Biochemist: A valine on the target sits where side chains from the binder's first and third helices converge. The target is an anti-sigma-factor antagonist from Halorhodospira, and the binder is a 94-residue minibinder.

The target sequence is: MAYTCADRDGVAVLQVDVDRLDASEAPAFKRAALEAVDLGVTRMVVDLSRVSFIDSSGLSALLSLRKNIDPAGSVVLAGVHAPKVVQLFRVTRLDQRVFPMYADAEQAVAALAE

The starting binder is: SNSKYPRAIVDGVPLTIEELRADLKLALRFSAKLLQIWLAENPNSPNVATAKRQIRQIRKLQRQADAAKSIEALDRLWDKYNVLIAEILKVFFA

Computed backbone of the complex, before any changes:
């Protein structure tokens, strides 16, 4: 329920329905995401539109997901709008190096569906 | 420094020295925590010594960020951070 995954045009959309993706939530997020990868998902959108805070445990879980889906697939982020989350990705330079980002899940799905 | 303007501008407003310092300290804190999490998960990796060395380097950069008195000094520390985060991603999260 906190982590629901749905197929949209051959793209898995993982909705992160928690306010804080931190040490308490990161293990559950990682399990849900990697279960999708184990089931053969190769194109994933992580929808962060409901997330207002991410700590280093949450960031580590996102990096682990990318590592496990690469190179056969890709993961992109959608809905990174909360000021502290925007700041985290900007200052760590992960928005430039690691994660393509889209304003919402619809745009992310369109990009991954080609 | 060759820059007449702050390197980081948000919404067309230049960041102050204190805002630039705070952003650098945030980046350094997260990078140290990423390495600490990795160390806890990988205690027997041949890369443990490298992770510990990078944590020491981050702590040095944190002290230098606290002491920096100019945009030019902060820019040099940002350049070091850019090298450090690229290595962290390559070695530990590739």
């Amino acid at each position: 329920m906190a982590y629901t995954c749905a197929d949209r045009d051959g793209v898995a959309v993982l909705q992160v329905d928690v306010d804080r993706l931190d040490a308490s939530e990161a293990p559950a997020f990682k399990r849900a995401a990697l279960e999708a990868v184990d089931l053969g998902v190769t194109r994933m959108v992580v929808d962060l539109s409901r997330v207002s805070f991410i700590d280093s445990s949450g960031l580590s879980a996102l990096l682990s997901l990318r590592k496990n889906i690469d190179p056969a697939g890709s993961v992109v982020l959608a809905g990174v709008h909360a000021p502290k989350v925007v700041q985290l990705f900007r200052v760590t330079r992960l928005d430039q190096r690691v994660f393509p980002m889209y304003a919402d899940a619809e745009q992310a799905v369109a990009a991954l569906a080609e | 420094s060759n820059s007449k303007y702050p390197r980081a501008i948000v919404d067309g407003v230049p960041l102050t020295i204190e805002e630039l310092r705070a952003d650098l300290k945030l980046a350094l804190r997260f990078s140290a925590k990423l390495l600490q999490i990795w160390l806890a998960e990988n205690p027997n990796s041949p890369n443990v010594a490298t992770a510990k060395r990078q944590i020491r380097q981050i702590r040095k950069l944190q002290r230098q960020a606290d002491a920096a008195k100019s945009i030019e000094a902060l820019d040099r520390l940002w350049d070091k951070y850019n090298v450090l985060i690229a290595e962290i991603l390559k070695v530990f999260f590739a």

Structural biologist: Every structure and outcome here comes from prediction rather than measurement. Each variant is compared with the parent sequence, meaning the best design so far.

Biochemist: Is changing the binder's leucine 89 to phenylalanine likely to harm binding?

Structural biologist: No, it is likely neutral, and leucine stays. From the third helix, the ring still meets the target's Leu63, Leu94 and Val98, though no longer Arg97. Binder Tyr81 also loses its hold on target Thr92. The extra bulk brings no apparent benefit.

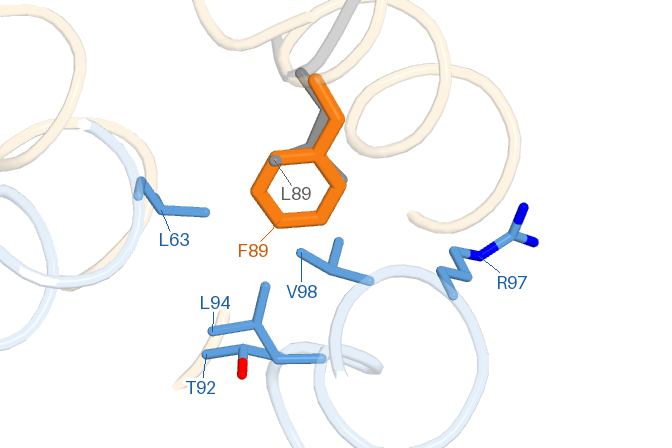
Leucine 89 to phenylalanine, with the old side chain gray, the new one orange, and target Leu63, Thr92, Leu94, Arg97 and Val98 blue. Throughout, dashed lines are the polar contacts of just the one model drawn; the text goes by what most predictions agree on, which may be fewer bonds.

Biochemist: Does the alanine 27 to leucine variant bind more tightly than the parent sequence?

Structural biologist: No, predicted binding is weaker. Alanine, in the first helix, rests against target Val91, whereas with leucine no reliable arrangement of the complex emerges. There may be too little room for a larger side chain, though there are no new contacts to confirm that.

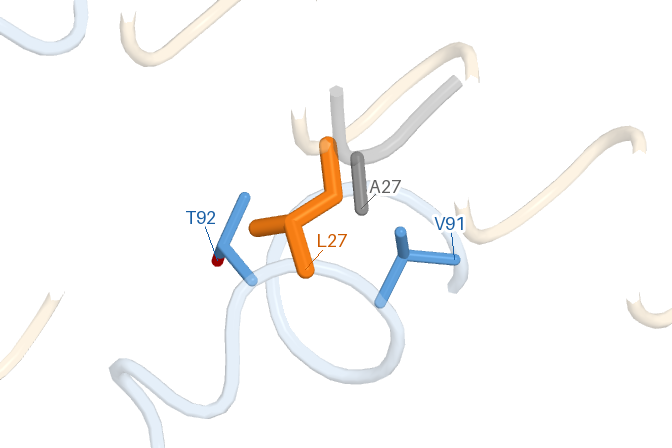
Alanine 27 to leucine, beside target Val91 and Thr92.

Biochemist: Does leucine 26 to glutamine retain, exceed or fall short of the parent sequence's binding?

Structural biologist: It is predicted to retain it. This first-helix leucine lies against target Gln87 and Val91. Glutamine keeps only Val91, which suggests the Gln87 contact is dispensable.

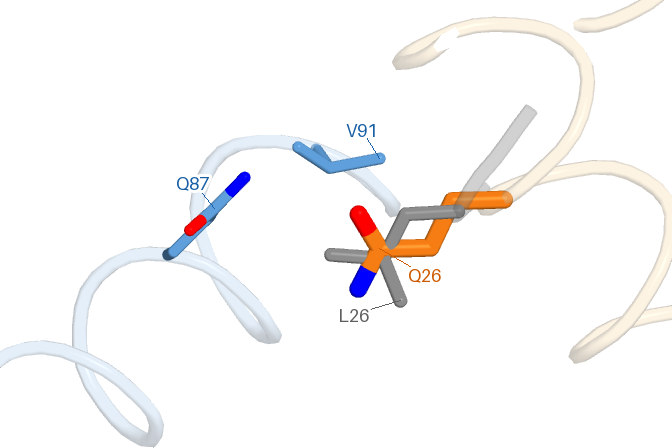
Leucine 26 to glutamine, with target Gln87 and Val91.

Biochemist: Should leucine 26 to valine bind worse than the parent sequence?

Structural biologist: No, the prediction is about the same. The shorter valine only grazes target Val91, and binder Ala27 loses its contact there too. The position seems tolerant, and leucine stays.

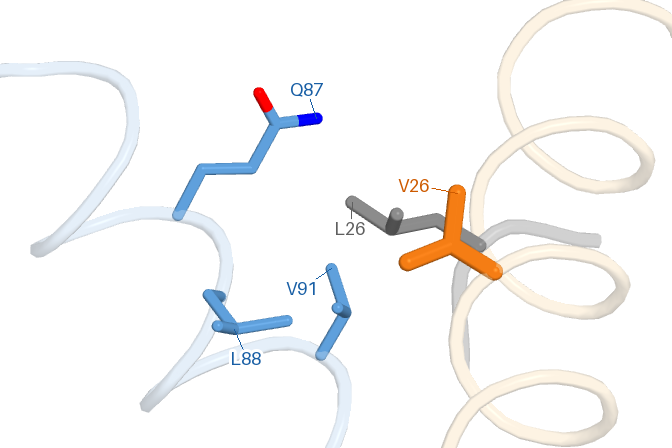
Leucine 26 to valine, near target Gln87, Leu88 and Val91.

Biochemist: Is alanine 94 to arginine likely to be harmful?

Structural biologist: No, likely neutral. At the binder's C-terminus, alanine just brushes target Lys67. Arginine skims both Arg66 and Lys67, perhaps too lightly for the like charges to matter.

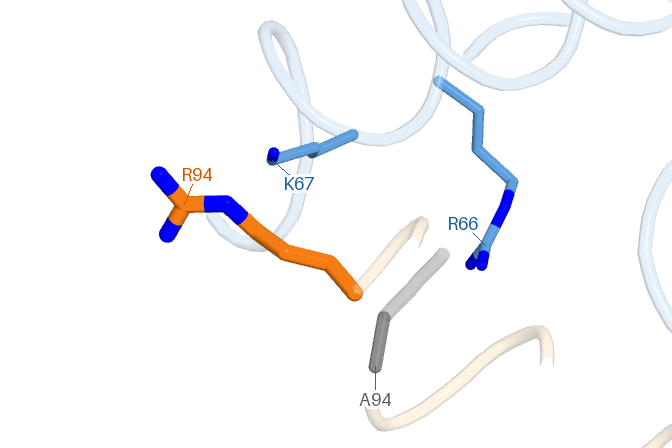
Alanine 94 to arginine, with target Arg66 and Lys67.

Biochemist: Does phenylalanine 30 to isoleucine give tighter binding?

Structural biologist: Yes, predicted binding is tighter, and this becomes the parent sequence. From the first helix, phenylalanine touches target Asp55, Ser56 and Leu88, while isoleucine settles against Leu88 and Thr92. A compact, branched side chain may suit that spot better than a ring reaching toward polar residues. The gain comes even though binder Tyr81 loses its hydrogen bond to the target's Thr92 backbone.

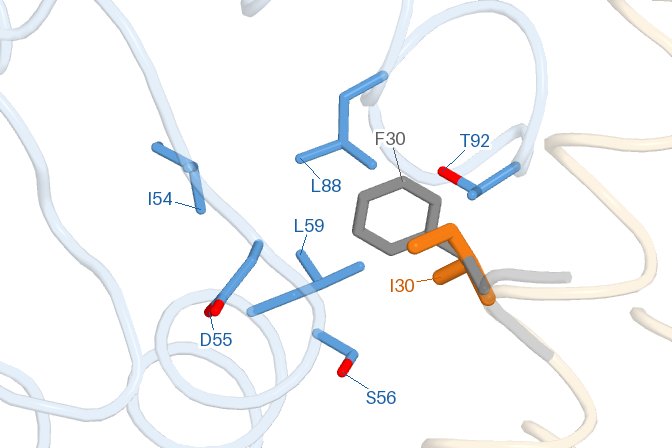
Phenylalanine 30 to isoleucine, among target Asp55, Ser56, Leu88 and Thr92.

Biochemist: Does tryptophan 78 to tyrosine match, exceed or fall short of that new parent?

Structural biologist: It far exceeds it in predicted binding and is carried forward. Tryptophan, in the third helix, leans on target Val91 and Arg93. Tyrosine keeps the Arg93 contact and hydrogen-bonds to the Val91 backbone, while binder Tyr81 regains its bond to target Thr92. These backbone bonds plausibly outweigh what is lost: binder Asp23's hydrogen bond to target Gln87, and binder Leu89's contact with target Arg97.

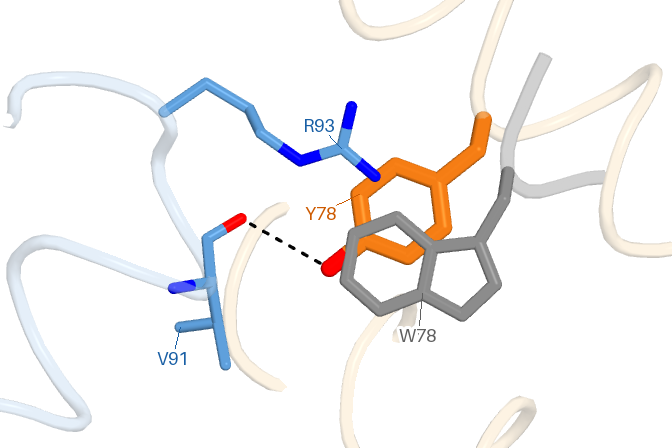
Tryptophan 78 to tyrosine, beside target Val91 and Arg93.

Biochemist: Should we expect tyrosine 78 to isoleucine to bind worse?

Structural biologist: Yes, it is predicted to be worse, so tyrosine stays. Isoleucine has no hydroxyl for the target's Val91 backbone and scarcely reaches Arg93. The binder's Asp23 and Leu89 recover their lost contacts, and its Asn82 gains a backbone hydrogen bond with target Arg97, but these apparently cannot compensate.

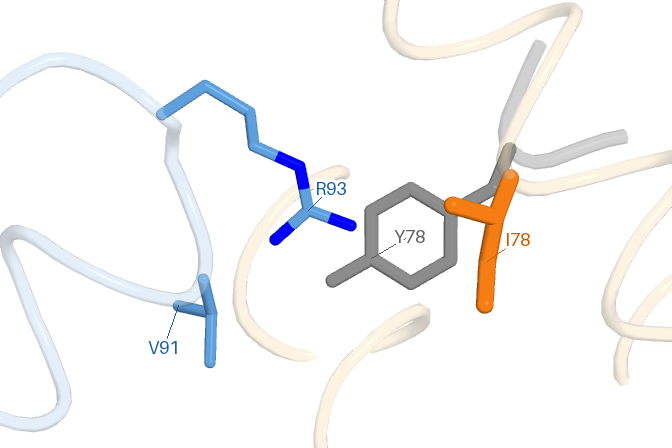
Tyrosine 78 to isoleucine, beside target Val91 and Arg93.

Biochemist: Is lysine 33 to glutamate likely to hurt binding?

Structural biologist: No, it is likely beneficial, and it joins the parent sequence. Lysine, in the first helix, simply rests against target Ser56. Glutamate keeps that contact and adds a hydrogen bond. A carboxylate is a good acceptor for a serine hydroxyl, which may explain the gain.

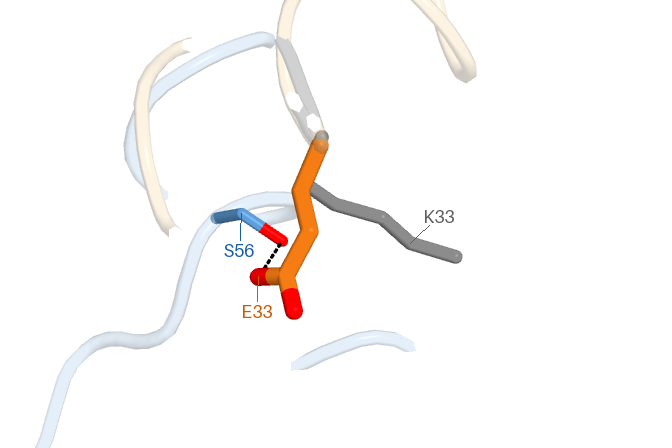
Lysine 33 to glutamate, with target Ser56.

Biochemist: Does the isoleucine 37 to methionine variant bind more tightly?

Structural biologist: No, computed binding is essentially unchanged. Both side chains cover target Ser56, Ser57 and Ser60. Elsewhere on the first helix, Asp23 regains its hydrogen bond to target Gln87, while Glu41 loses a salt bridge that the parent sequence makes with target Lys30.

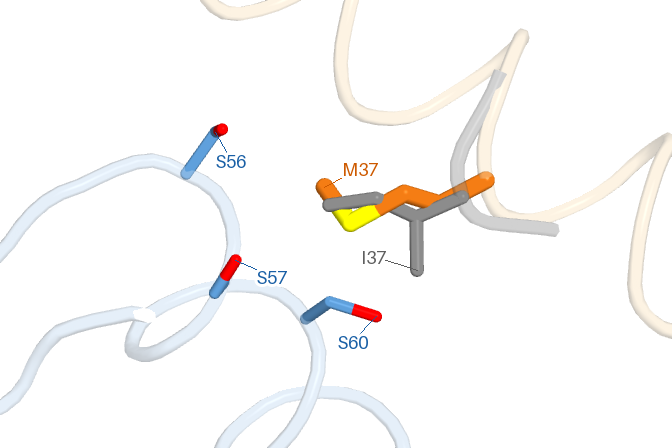
Isoleucine 37 to methionine, over target Ser56, Ser57 and Ser60.

Biochemist: Does leucine 34 to phenylalanine retain, exceed or fall short of the parent's binding?

Structural biologist: It falls short in the prediction. This first-helix leucine nestles against target Leu59, Ser60 and Leu63. The ring loses Leu59, possibly because it cannot seat as closely. The binder's Glu41 salt bridge also goes, although its Phe92 gains packing and a backbone hydrogen bond with target Lys67.

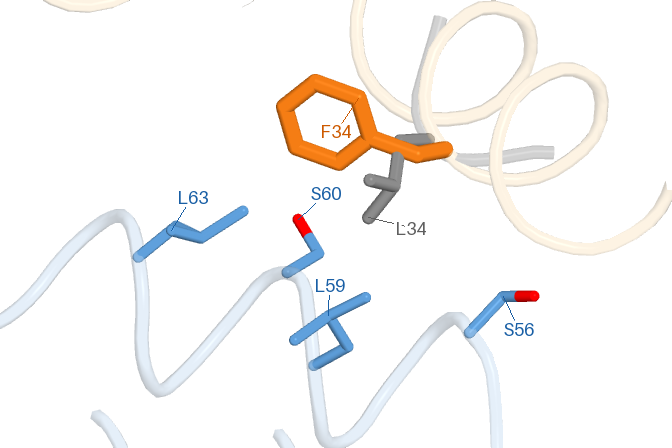
Leucine 34 to phenylalanine, among target Ser56, Leu59, Ser60 and Leu63.

Biochemist: Should arginine 7 to histidine bind worse than the parent sequence?

Structural biologist: No, it is expected to bind about the same. The arginine, in a binder loop, has no lasting contact with the target. Histidine hydrogen-bonds to target Arg93, but the bond brings no evident advantage, and arginine stays.

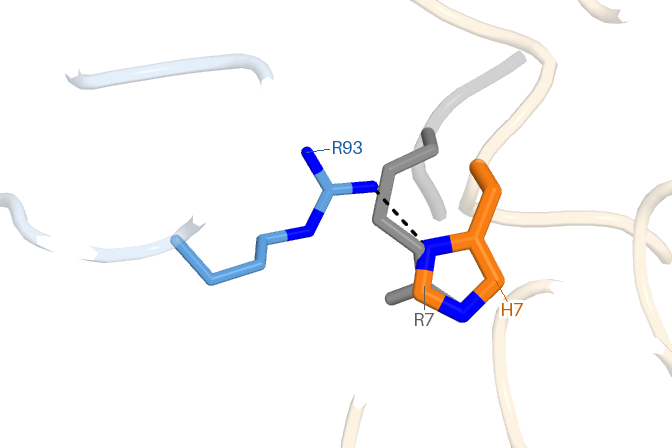
Arginine 7 to histidine, with target Arg93.

Biochemist: Is leucine 26 to threonine likely to be harmful?

Structural biologist: No, likely neutral. Threonine keeps target Val91 and gives up Gln87, the binder shifts on the target, and its Glu41 salt bridge is lost. As with glutamine and valine, the full leucine contact seems unnecessary.

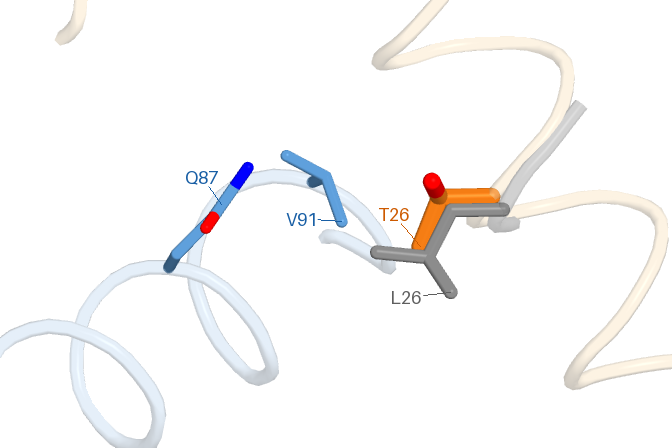
Leucine 26 to threonine, near target Gln87 and Val91.

Biochemist: Does arginine 7 to lysine tighten binding?

Structural biologist: No, modelled binding is essentially unchanged. The substitution preserves the loop's positive charge, and neither side chain engages the target consistently. Binder Ala27 slips off target Val91 at no apparent cost.

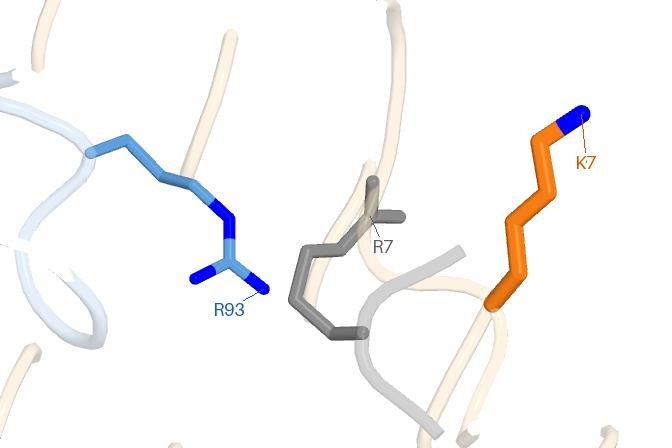
Arginine 7 to lysine, with target Arg93.

Biochemist: Does alanine 94 to aspartate match, exceed or fall short of the parent sequence?

Structural biologist: It is predicted to match it. A glancing contact with target Lys67 becomes a backbone hydrogen bond. Since neither charge makes a clear difference here, the binder's tip probably contributes little.

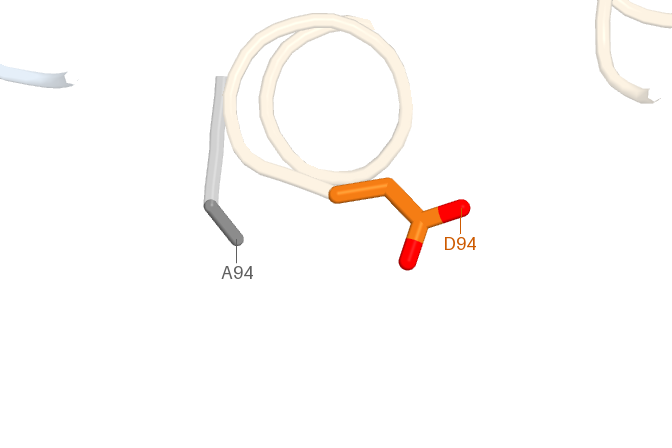
Alanine 94 to aspartate, with the old binder laid onto the new pose.

Biochemist: Should the lysine 4 to valine variant bind worse?

Structural biologist: No, about the same, according to the prediction. This binder loop lysine only skims target Asp95, and valine makes no stable contact, so there seems to be little to lose.

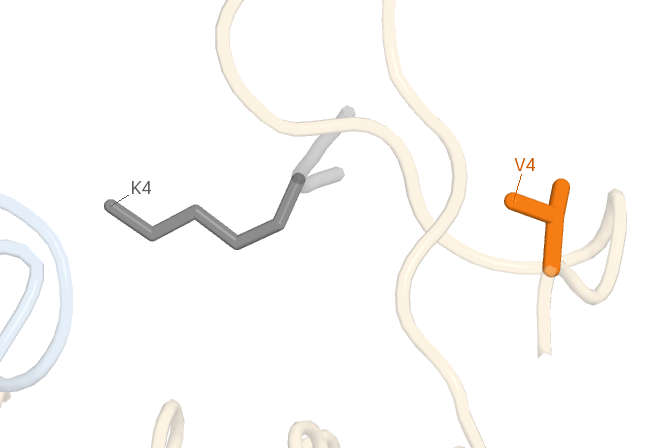
Lysine 4 to valine, with the old binder superimposed on the new pose.

Biochemist: Is leucine 34 to arginine likely to harm binding?

Structural biologist: Yes, it is predicted to be very harmful. Arginine still meets target Leu59 and Leu63 but loses Ser60, and placing a charge against those leucines is probably costly. Hydrogen bonds form between binder Asp23 and target Gln87, and between the binder's Phe92 backbone and target Lys67, without rescuing it. The binder's Glu41 salt bridge disappears too, but neutral variants share that loss, so it is an unlikely explanation alone.

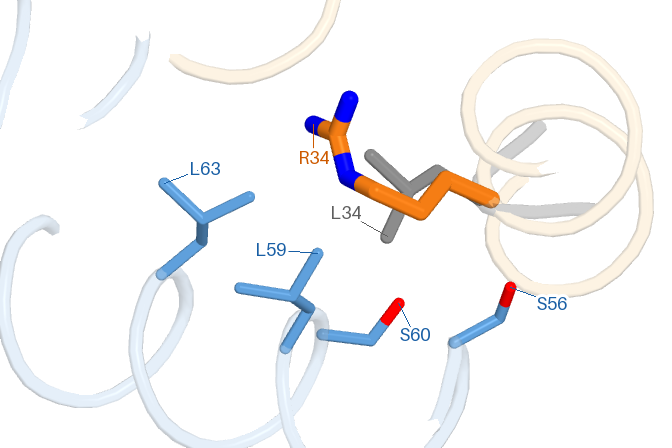
Leucine 34 to arginine, among target Ser56, Leu59, Ser60 and Leu63.

Biochemist: Which design comes out best overall?

Structural biologist: The one combining phenylalanine 30 to isoleucine, tryptophan 78 to tyrosine and lysine 33 to glutamate. It is predicted to bind far better than the start, and its interface is modelled with confidence.

Its sequence is: SNSKYPRAIVDGVPLTIEELRADLKLALRISAELLQIWLAENPNSPNVATAKRQIRQIRKLQRQADAAKSIEALDRLYDKYNVLIAEILKVFFA

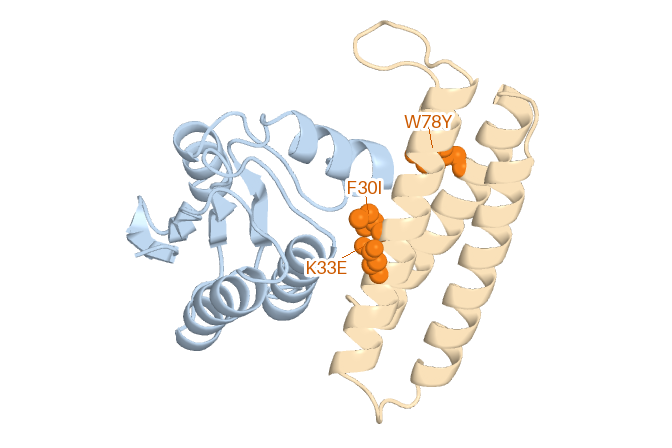
The final complex, with the target pale blue, the binder pale orange and side chains that differ from the start as orange spheres.

Biochemist: What does this target want from a binder?

Structural biologist: The predictions favor a closely fitted hydrophobic core with well-placed hydrogen bonds around it. On the binder's first helix, that means a small alanine at 27 against target Val91, a branched isoleucine at 30 against Leu88 and Thr92, and leucine at 34 against Leu59 and Leu63. Glutamate at 33 supplies an acceptor for target Ser56.

On the third helix, they favor tyrosine at 78, which lies against target Arg93 and bonds to the Val91 backbone. Binder Tyr81 similarly bonds to target Thr92, while binder Ile85, Leu89 and Phe93 cover the target's patch of Leu63, Leu94 and Val98, though no variant probes positions 81, 85 or 93.

Binder positions 4, 7, 26, 37, 89 and 94 tolerate the substitutions tried without improving. The predictions argue against added bulk at 27, an aromatic ring at 30, giving up the tyrosine at 78, and a ring or especially a positive charge at 34.